Student: The target is the flagellar protein FlgN from Eubacteriales, and the binder is an 80-residue minibinder.

Target sequence: METLIDVLDNENTEYEKLIELSKEKTPVIVEGNIEKLQEIIDKEQPIIEVINNLEQKRKETVNDIAIVLNKDVESLNIKNVIQMLENQPSEQNKLAETHDKLSATLRTMAALNENNRMLLEHSLEMVGFEINLYHSMRKAPETANYGKDAYNKGDVLINTSGFDAKQ

Starting design: NFDELEKELEELLEAVEKFDSDSDEARLLIFIIKEVLIELKIFMLEPDLGVDDDDDDDNEEKLEKIFESVSKYFEEIKKQ

The two are predicted to dock like this:
């Protein structure tokens, strides 16, 4: 039990590091600072590797518990282990506190990452719009055209959807 | 299935990097793919806490939509 609590506490610490980096990402994405965004992503990779190693140790620890309890490891999650400790209230409380703390941390991390992902998607859409606008203006025929094929193609300005779309 | 989505995202990342890793558009696509890969790795590594969030299906769907959007935009860039 001490080993499982220690692993979960260590996972929580690493996820808290990711939360801080995700908070740093938000203004960087808004500013469009691609170089600084890459620096933050580079810092995340080693933290994720540590979490991967901790998760492997967590799985091993749960498997050892399943063997001792003569249970199928697939039926044994942290919540079930907490329930099995009802006769050891001090250890049960410690594991429950660690479990609840990690659960809250994971929810915070997921929300920050989702928000940052949405901001990145919006940034890509804006850049794509600007590129299409630039190419449309550069490729305009010798006469500007309004809309697509509206005036015998002589004087129709072709617009993109986010630029003043017609048609 | 997160494992298949991870492989598809890694293949897309490699394709974008080979096509043109120096343009602002390609670099931004690369960053979005890398961010989605980090989020996916976090979902795959989450310990089984026994809390039924049911968000796994919803999260997979969200990430698949992003994959499809990035793929579509990459095809548009290739046409330029």
């Amino acid at each position: 039990m001490e080993t499982l609590i220690d692993v979960l506490d260590n996972e929580n610490t690493e996820y808290e590091k990711l939360i801080e980096l995700s908070k740093e990402k938000t203004p960087v994405i808004v500013e469009g600072n691609i170089e600084k965004l890459q620096e933050i992503i580079d810092k995340e990779q080693p933290i994720i590797e540590v979490i991967n190693n901790l998760e492997q140790k967590r799985k091993e620890t749960v498997n050892d518990i399943a063997i001792v309890l003569n249970k199928d490891v697939e039926s044994l999650n942290i919540k079930n282990v907490i329930q099995m400790l009802e006769n050891q209230p001090s250890e049960q409380n410690k594991l429950a506190e660690t479990h609840d703390k990690l659960s809250a941390t994971l929810r915070t991390m997921a929300a920050l990452n989702e928000n940052n992902r949405m901001l990145l998607e919006h940034s890509l859409e804006m850049v794509g719009f600007e590129i299409n606008l630039y190419h449309s203006m550069r490729k305009a025929p010798e006469t500007a055209n309004y809309g697509k094929d509206a005036y015998n193609k002589g004087d129709v300005l072709i617009n993109t959807s986010g630029f003043d779309a017609k048609q | 299935n997160f494992d298949e989505l991870e492989k598809e995202l890694e293949e897309l990342l490699e394709a974008v990097e080979k096509f043109d890793s120096d343009s602002d558009e390609a670099r931004l696509l690369i960053f979005i793919i890398k961010e989605v890969l980090i989020e996916l790795k976090i979902f795959m590594l989450e310990p089984d806490l026994g809390v039924d969030d049911d968000d796994d299906d919803d999260n997979e769907e969200k990430l698949e939509k992003i994959f499809e959007s990035v793929s579509k935009y990459f095809e548009e860039i290739k046409k330029q």

How does this design sit on the target?

Tutor: Its second helix supplies most of the interface. At one end, binder Leu28, Phe31 and Ile32 cover a hydrophobic patch that includes target Ile34, Leu37, Leu120 and Leu124. At the other, binder Leu49 nestles among target Ile78, His99 and Leu102. The third helix adds further contacts. All the structures and binding changes here are computed predictions, with no measurement to confirm them. Each round starts from the best design so far, the parent sequence.

Student: What does Ile66Trp do?

Tutor: Predicted affinity is about the same, so the parent sequence stays. Isoleucine lies against target Arg117 and Glu121, and the larger ring also reaches Leu120. Binder Leu28 and Phe31 lose some packing, which may offset that gain.

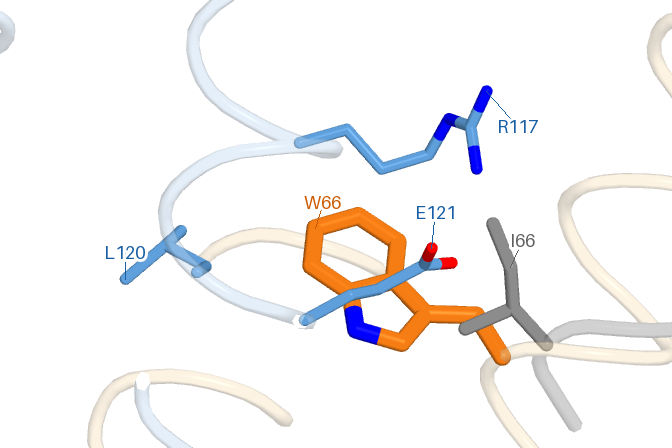
Ile66Trp, with the old side chain in gray, the new one in orange, and target Arg117, Leu120 and Glu121 in blue. Each close-up shows one of several predicted models, with close polar atoms joined by dashes; a bond that most other predictions lack is treated as absent in the text.

Student: And Arg27Lys with Ile32Thr?

Tutor: The pair comes out level in the prediction and is dropped. Lysine loses arginine's packing against target Ile34 and its salt bridge to Glu35. The smaller threonine still meets target Leu120 and Leu124, but no longer Glu121.

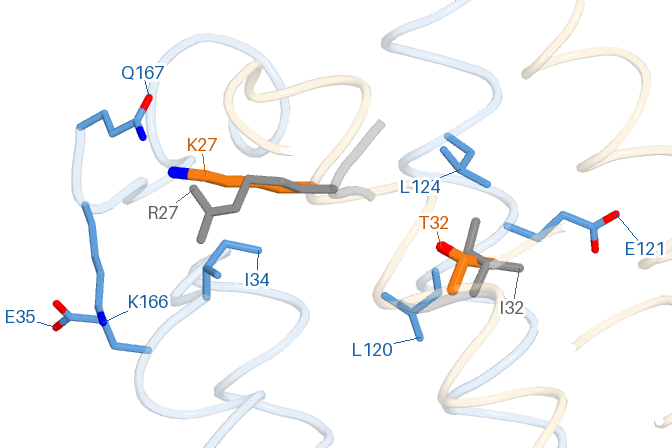
Arg27Lys and Ile32Thr, with target Ile34, Glu35, Leu120, Glu121 and Leu124.

Student: What about Glu39Asn?

Tutor: The calculation has no real preference, so glutamate remains. A salt bridge to target Arg117 gives way to a hydrogen bond with target Asn113, plausibly a fair trade of polar contacts.

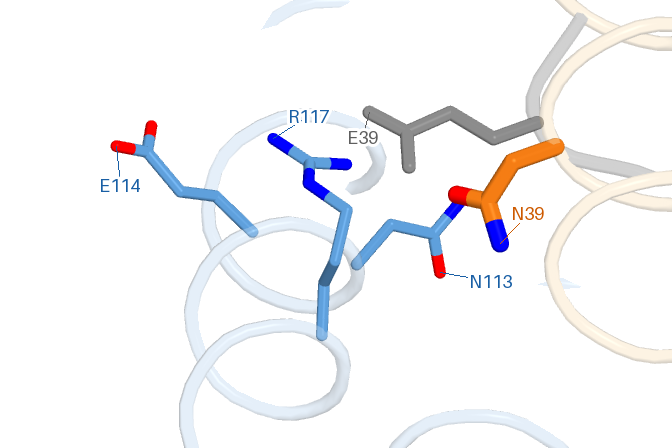
Glu39Asn beside target Asn113, Glu114 and Arg117.

Student: How do Phe31Gln and Gln80Asp fare?

Tutor: The modelled interaction is essentially unchanged, and neither is kept. Binder Gln31 still meets target Leu37 and Gln38 but lacks the ring's contact with Ile34. At the binder's tail, Asp80 gains a hydrogen bond to target His135.

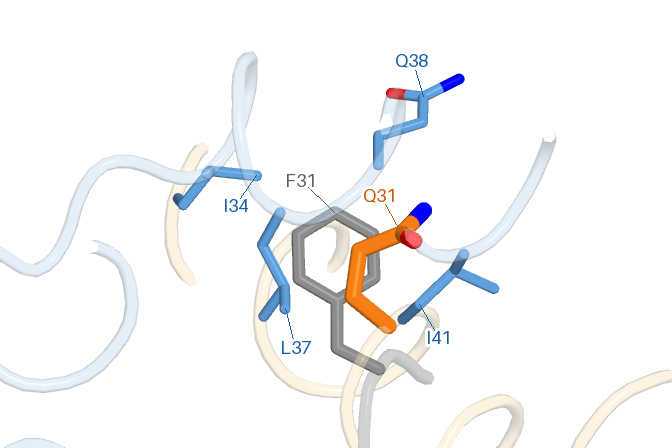
Phe31Gln among target Ile34, Leu37, Gln38 and Ile41.

Student: What happens with Glu25Leu and Leu28Trp?

Tutor: They are computed to be roughly neutral and are left behind. Binder position 25 trades target Ile131 for Val127 and Glu130. The bulky tryptophan reaches target Gly32, Ile34 and Val127 but leaves Leu124, while binder Phe31 and Ile32 lose contacts. Packing seems to be mostly redistributed.

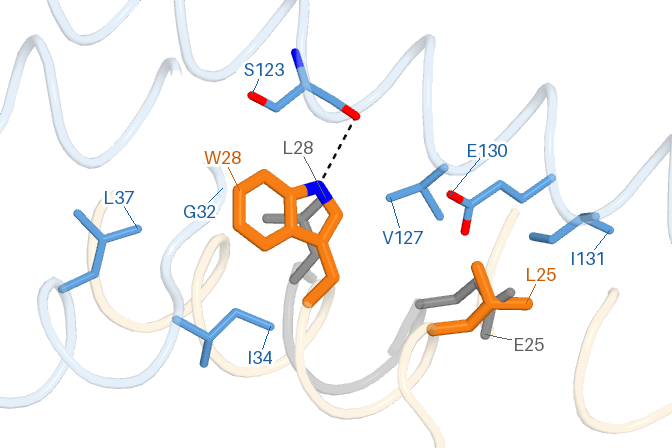
Glu25Leu and Leu28Trp, with target Gly32, Ile34, Ser123, Val127, Glu130 and Ile131.

Student: And Leu49His with Ser69Lys?

Tutor: Predicted affinity is higher, and both enter the parent sequence. Serine has no steady target contact, whereas lysine is long enough to form a salt bridge with target Glu121. Histidine stays against target His99 and Leu102 but loses leucine's packing with Ile78 and Ser103, along with its backbone hydrogen bonds. The new charge pair is a plausible explanation, though this round cannot separate the substitutions.

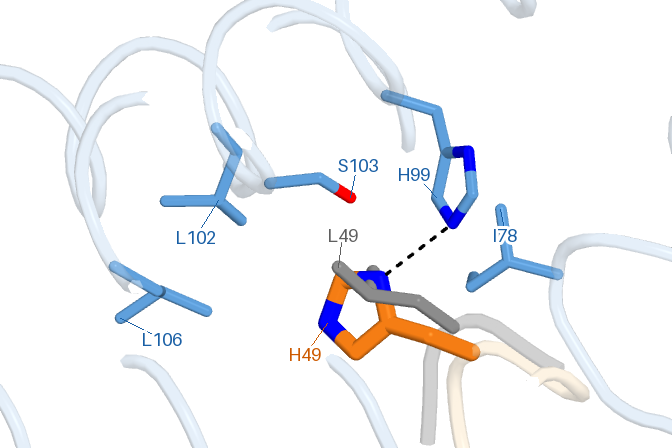
Leu49His among target Ile78, His99, Leu102, Ser103 and Leu106.

Student: What does Glu35Thr do?

Tutor: It is disfavored by the calculation, so glutamate stays. Binder Glu35 forms a salt bridge with target Lys25 and a backbone hydrogen bond to Asn113. Threonine only rests against target Leu120, and the binder shifts position. Those polar links apparently outweigh glutamate's nearness to the like charge of target Glu44.

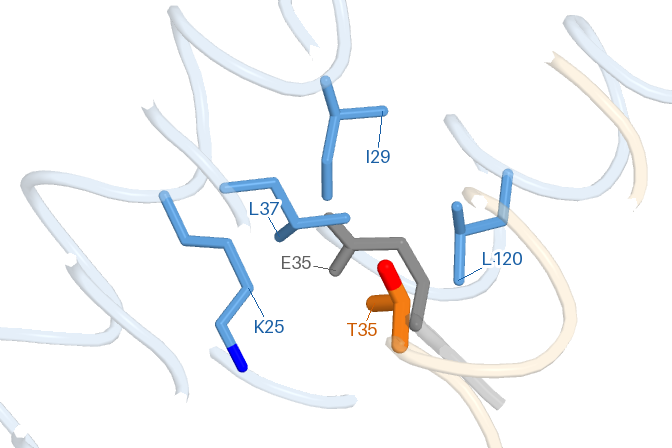
Glu35Thr, with the old binder laid onto the new pose, near target Lys25, Ile29, Leu37 and Leu120.

Student: How about Arg27Trp with Lys62Phe?

Tutor: The modelled interaction gets much weaker, and the pair is discarded. Tryptophan lies against target Ile34 and Gln38, and phenylalanine against target Arg117 and Glu121, but the salt bridges to target Glu35 and Glu114 disappear. The binder also moves, taking its Leu28 off target Ser123 and Leu124. Aromatic packing seems a poor replacement for these charge pairs, although the bridge to target Glu35 is lost without overall cost in the Arg27Lys round.

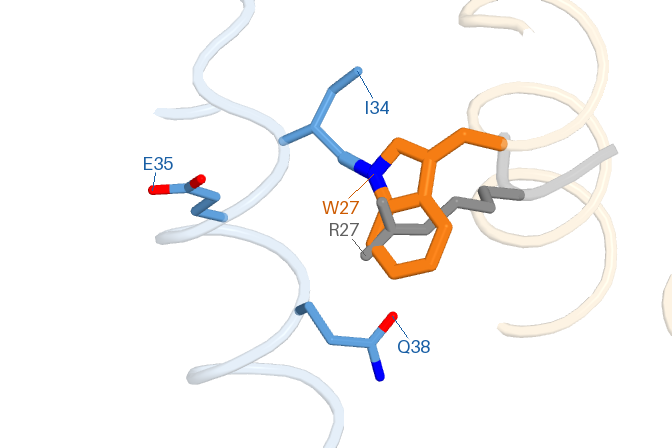
Arg27Trp beside target Ile34, Glu35 and Gln38.

Student: And Leu28Ile?

Tutor: Predicted affinity hardly moves, and leucine is retained. Both isomers touch target Ile34 and Leu124, with isoleucine exchanging Ser123 for Leu120, so the hydrophobic patch probably stays similarly covered.

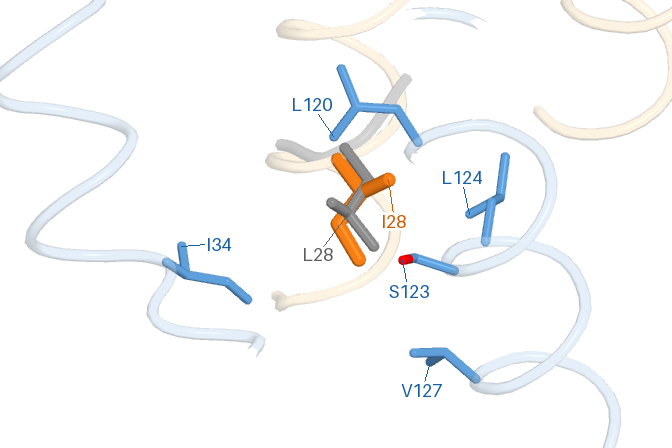
Leu28Ile among target Ile34, Leu120, Ser123, Leu124 and Val127.

Student: What comes of Leu45Glu with Lys62Tyr?

Tutor: That design comes out far behind in the prediction and is dropped. Binder Leu45 packs against target Tyr15, Glu55 and Leu106. Glutamate there gains a salt bridge to target Arg58 but sits near the negative Glu11 and Glu55. Tyrosine hydrogen bonds to the backbone of target Arg117, giving up the bridge to Glu114. Both large setbacks remove binder Lys62, which suggests it matters, but neither isolates it.

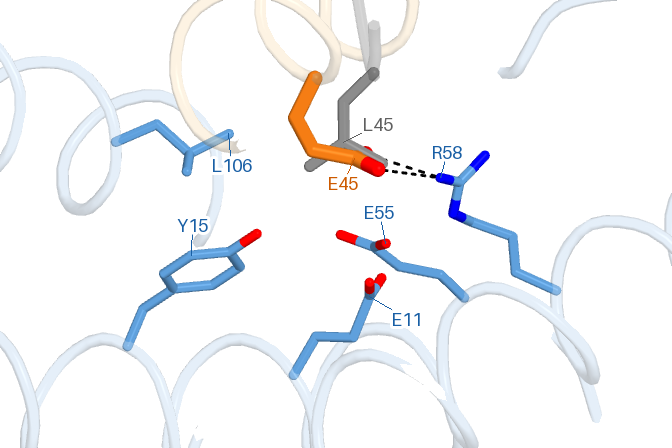
Leu45Glu among target Glu11, Tyr15, Glu55, Arg58 and Leu106.

Student: What about Lys41Phe?

Tutor: It is computed to be about neutral, so lysine remains. A hydrogen bond to target Asn52 is replaced by packing against target Ile51, and the site appears to accept either.

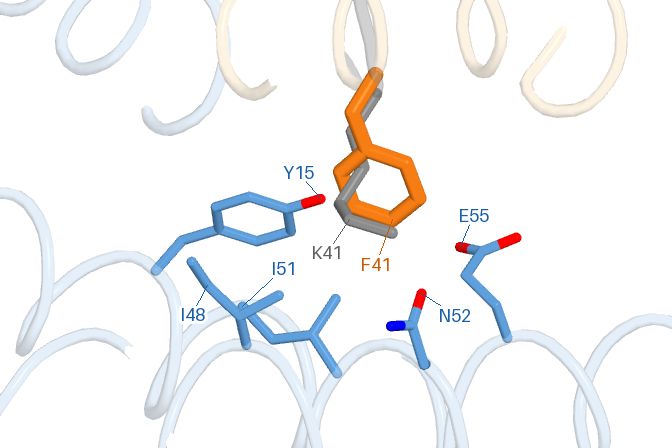
Lys41Phe near target Ile48, Ile51, Asn52 and Glu55.

Student: And Leu28Phe with Phe31Tyr?

Tutor: They roughly tie with the parent sequence in the prediction and are not adopted. Binder Phe28 adds contacts with target Leu120 and Val127, while binder Tyr31 hydrogen bonds to target Gln38 and loses Ile34. The added contacts bring no evident benefit.

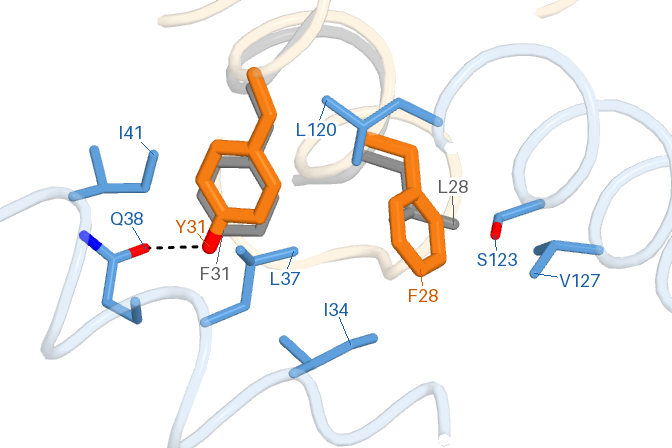
Leu28Phe and Phe31Tyr, with target Ile34, Leu37, Gln38, Leu120 and Val127.

Student: What does Ile32Thr do by itself?

Tutor: It is favored by the calculation and joins the parent sequence. Isoleucine presses against target Leu120, Glu121 and Leu124, whereas threonine only grazes them, so the contacts do not explain the gain. Its earlier neutral showing, alongside Arg27Lys and in a different parent sequence, suggests that context matters.

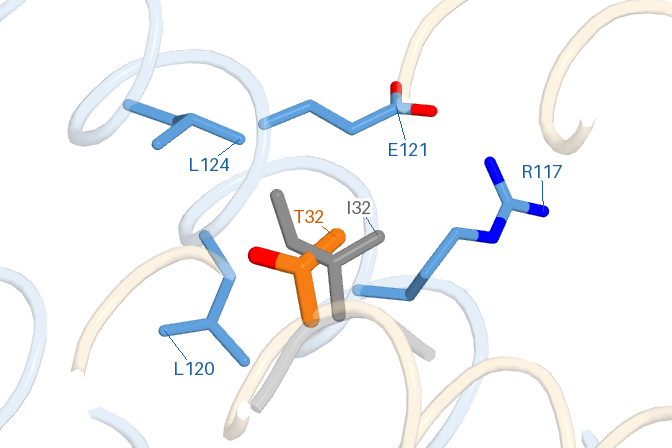
Ile32Thr beside target Arg117, Leu120, Glu121 and Leu124.

Student: How do Asp48Phe and His49Leu fare?

Tutor: The modelled interaction gets stronger, and both are carried forward. Phenylalanine gives up aspartate's salt bridge to target Arg58 but reaches target Leu4, Leu8, Val62, Asn77 and Ile78, keeping the backbone hydrogen bond with Ile78. The restored leucine also packs against target Ile78, while holding on to His99, Leu102 and Leu106. Together they probably bury this largely hydrophobic region better.

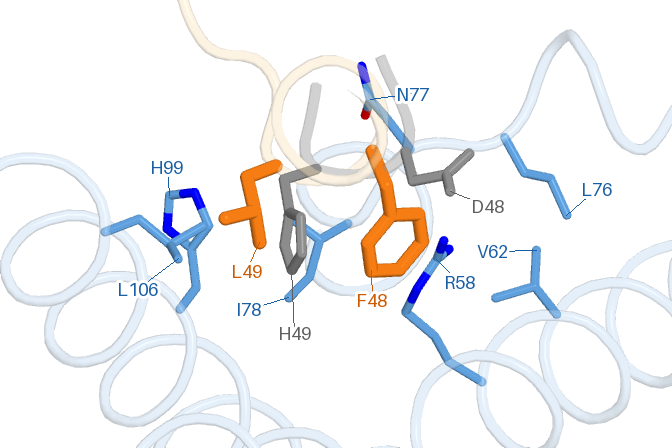
Asp48Phe and His49Leu, with target Arg58, Val62, Asn77, Ile78, His99 and Leu106.

Student: What about Glu25Ala with Glu46Gln?

Tutor: Predicted affinity is much the same, so both glutamates stay. Alanine only brushes target Val127, where binder Glu25 packs. Binder Glu46 has no steady partner, and glutamine scarcely reaches target Leu106. Both positions look peripheral.

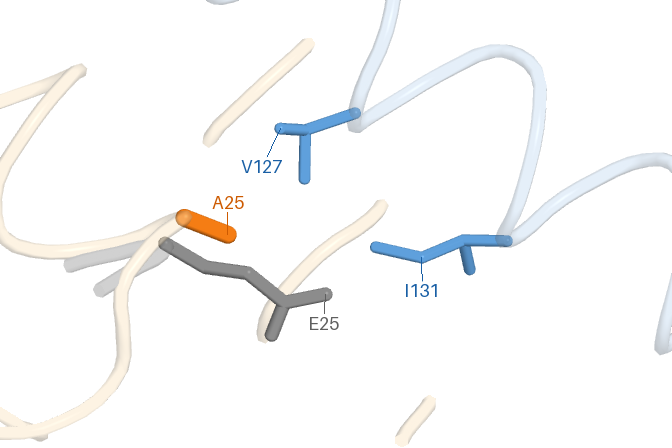
Glu25Ala near target Val127 and Ile131.

Student: And Phe48Asp with Val70Leu?

Tutor: This pair comes out about even in the prediction, leaving the parent sequence in place. Aspartate loses the ring's hydrophobic contacts but recovers the salt bridge to target Arg58. Valine has no steady contact, and leucine just skims target Leu124. This hints that binder Leu49 matters more than Phe48 in their joint gain, though Val70Leu clouds the comparison.

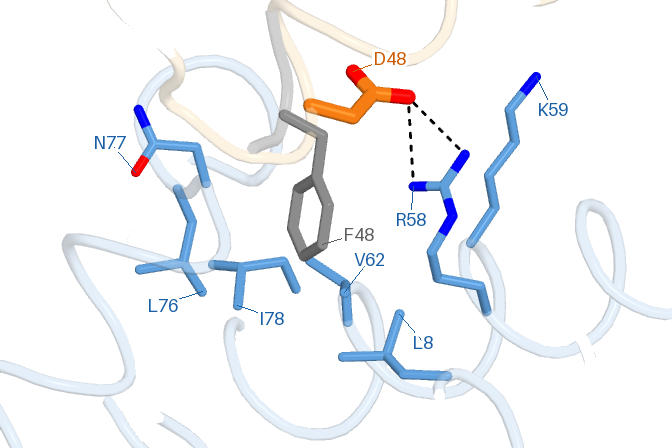
Phe48Asp among target Leu8, Arg58, Val62, Asn77 and Ile78.

Student: Which design is best overall?

Tutor: The one carrying Ile32Thr, Asp48Phe and Ser69Lys, with position 49 back at its original leucine. It comes out far ahead of the starting design in the prediction, and its interface is modelled with confidence.

Final design: NFDELEKELEELLEAVEKFDSDSDEARLLIFTIKEVLIELKIFMLEPFLGVDDDDDDDNEEKLEKIFEKVSKYFEEIKKQ

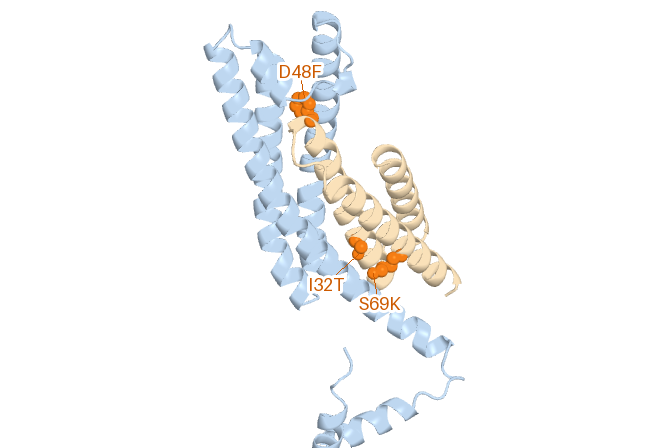
The final complex, with the target in pale blue, the binder in pale orange, and the Ile32Thr, Asp48Phe and Ser69Lys side chains as orange spheres.

Student: So what does this target want from a binder?

Tutor: The predictions favor a helix with hydrophobic contacts at both ends, supported by charge pairs. At one end, binder Leu28 and Phe31 cover the patch around target Ile34 and Leu120, where several replacements are tolerated and extra bulk brings no gain. Next to them, threonine is preferred to isoleucine at binder position 32, at least in the later parent sequence. At the other end, the favored design sets leucines at 45 and 49 against target Leu106, while position 48 holds a backbone hydrogen bond to target Ile78 as either phenylalanine or aspartate.

Among the charges, the predictions favor binder Glu35 facing target Lys25. Less certainly, since the evidence comes from paired substitutions, they favor binder Lys62 facing target Glu114 and binder Lys69 facing target Glu121 and Glu125. They argue against shortening binder Glu35 to threonine, and against an aromatic residue at 62 combined with either tryptophan at 27 or glutamate at 45.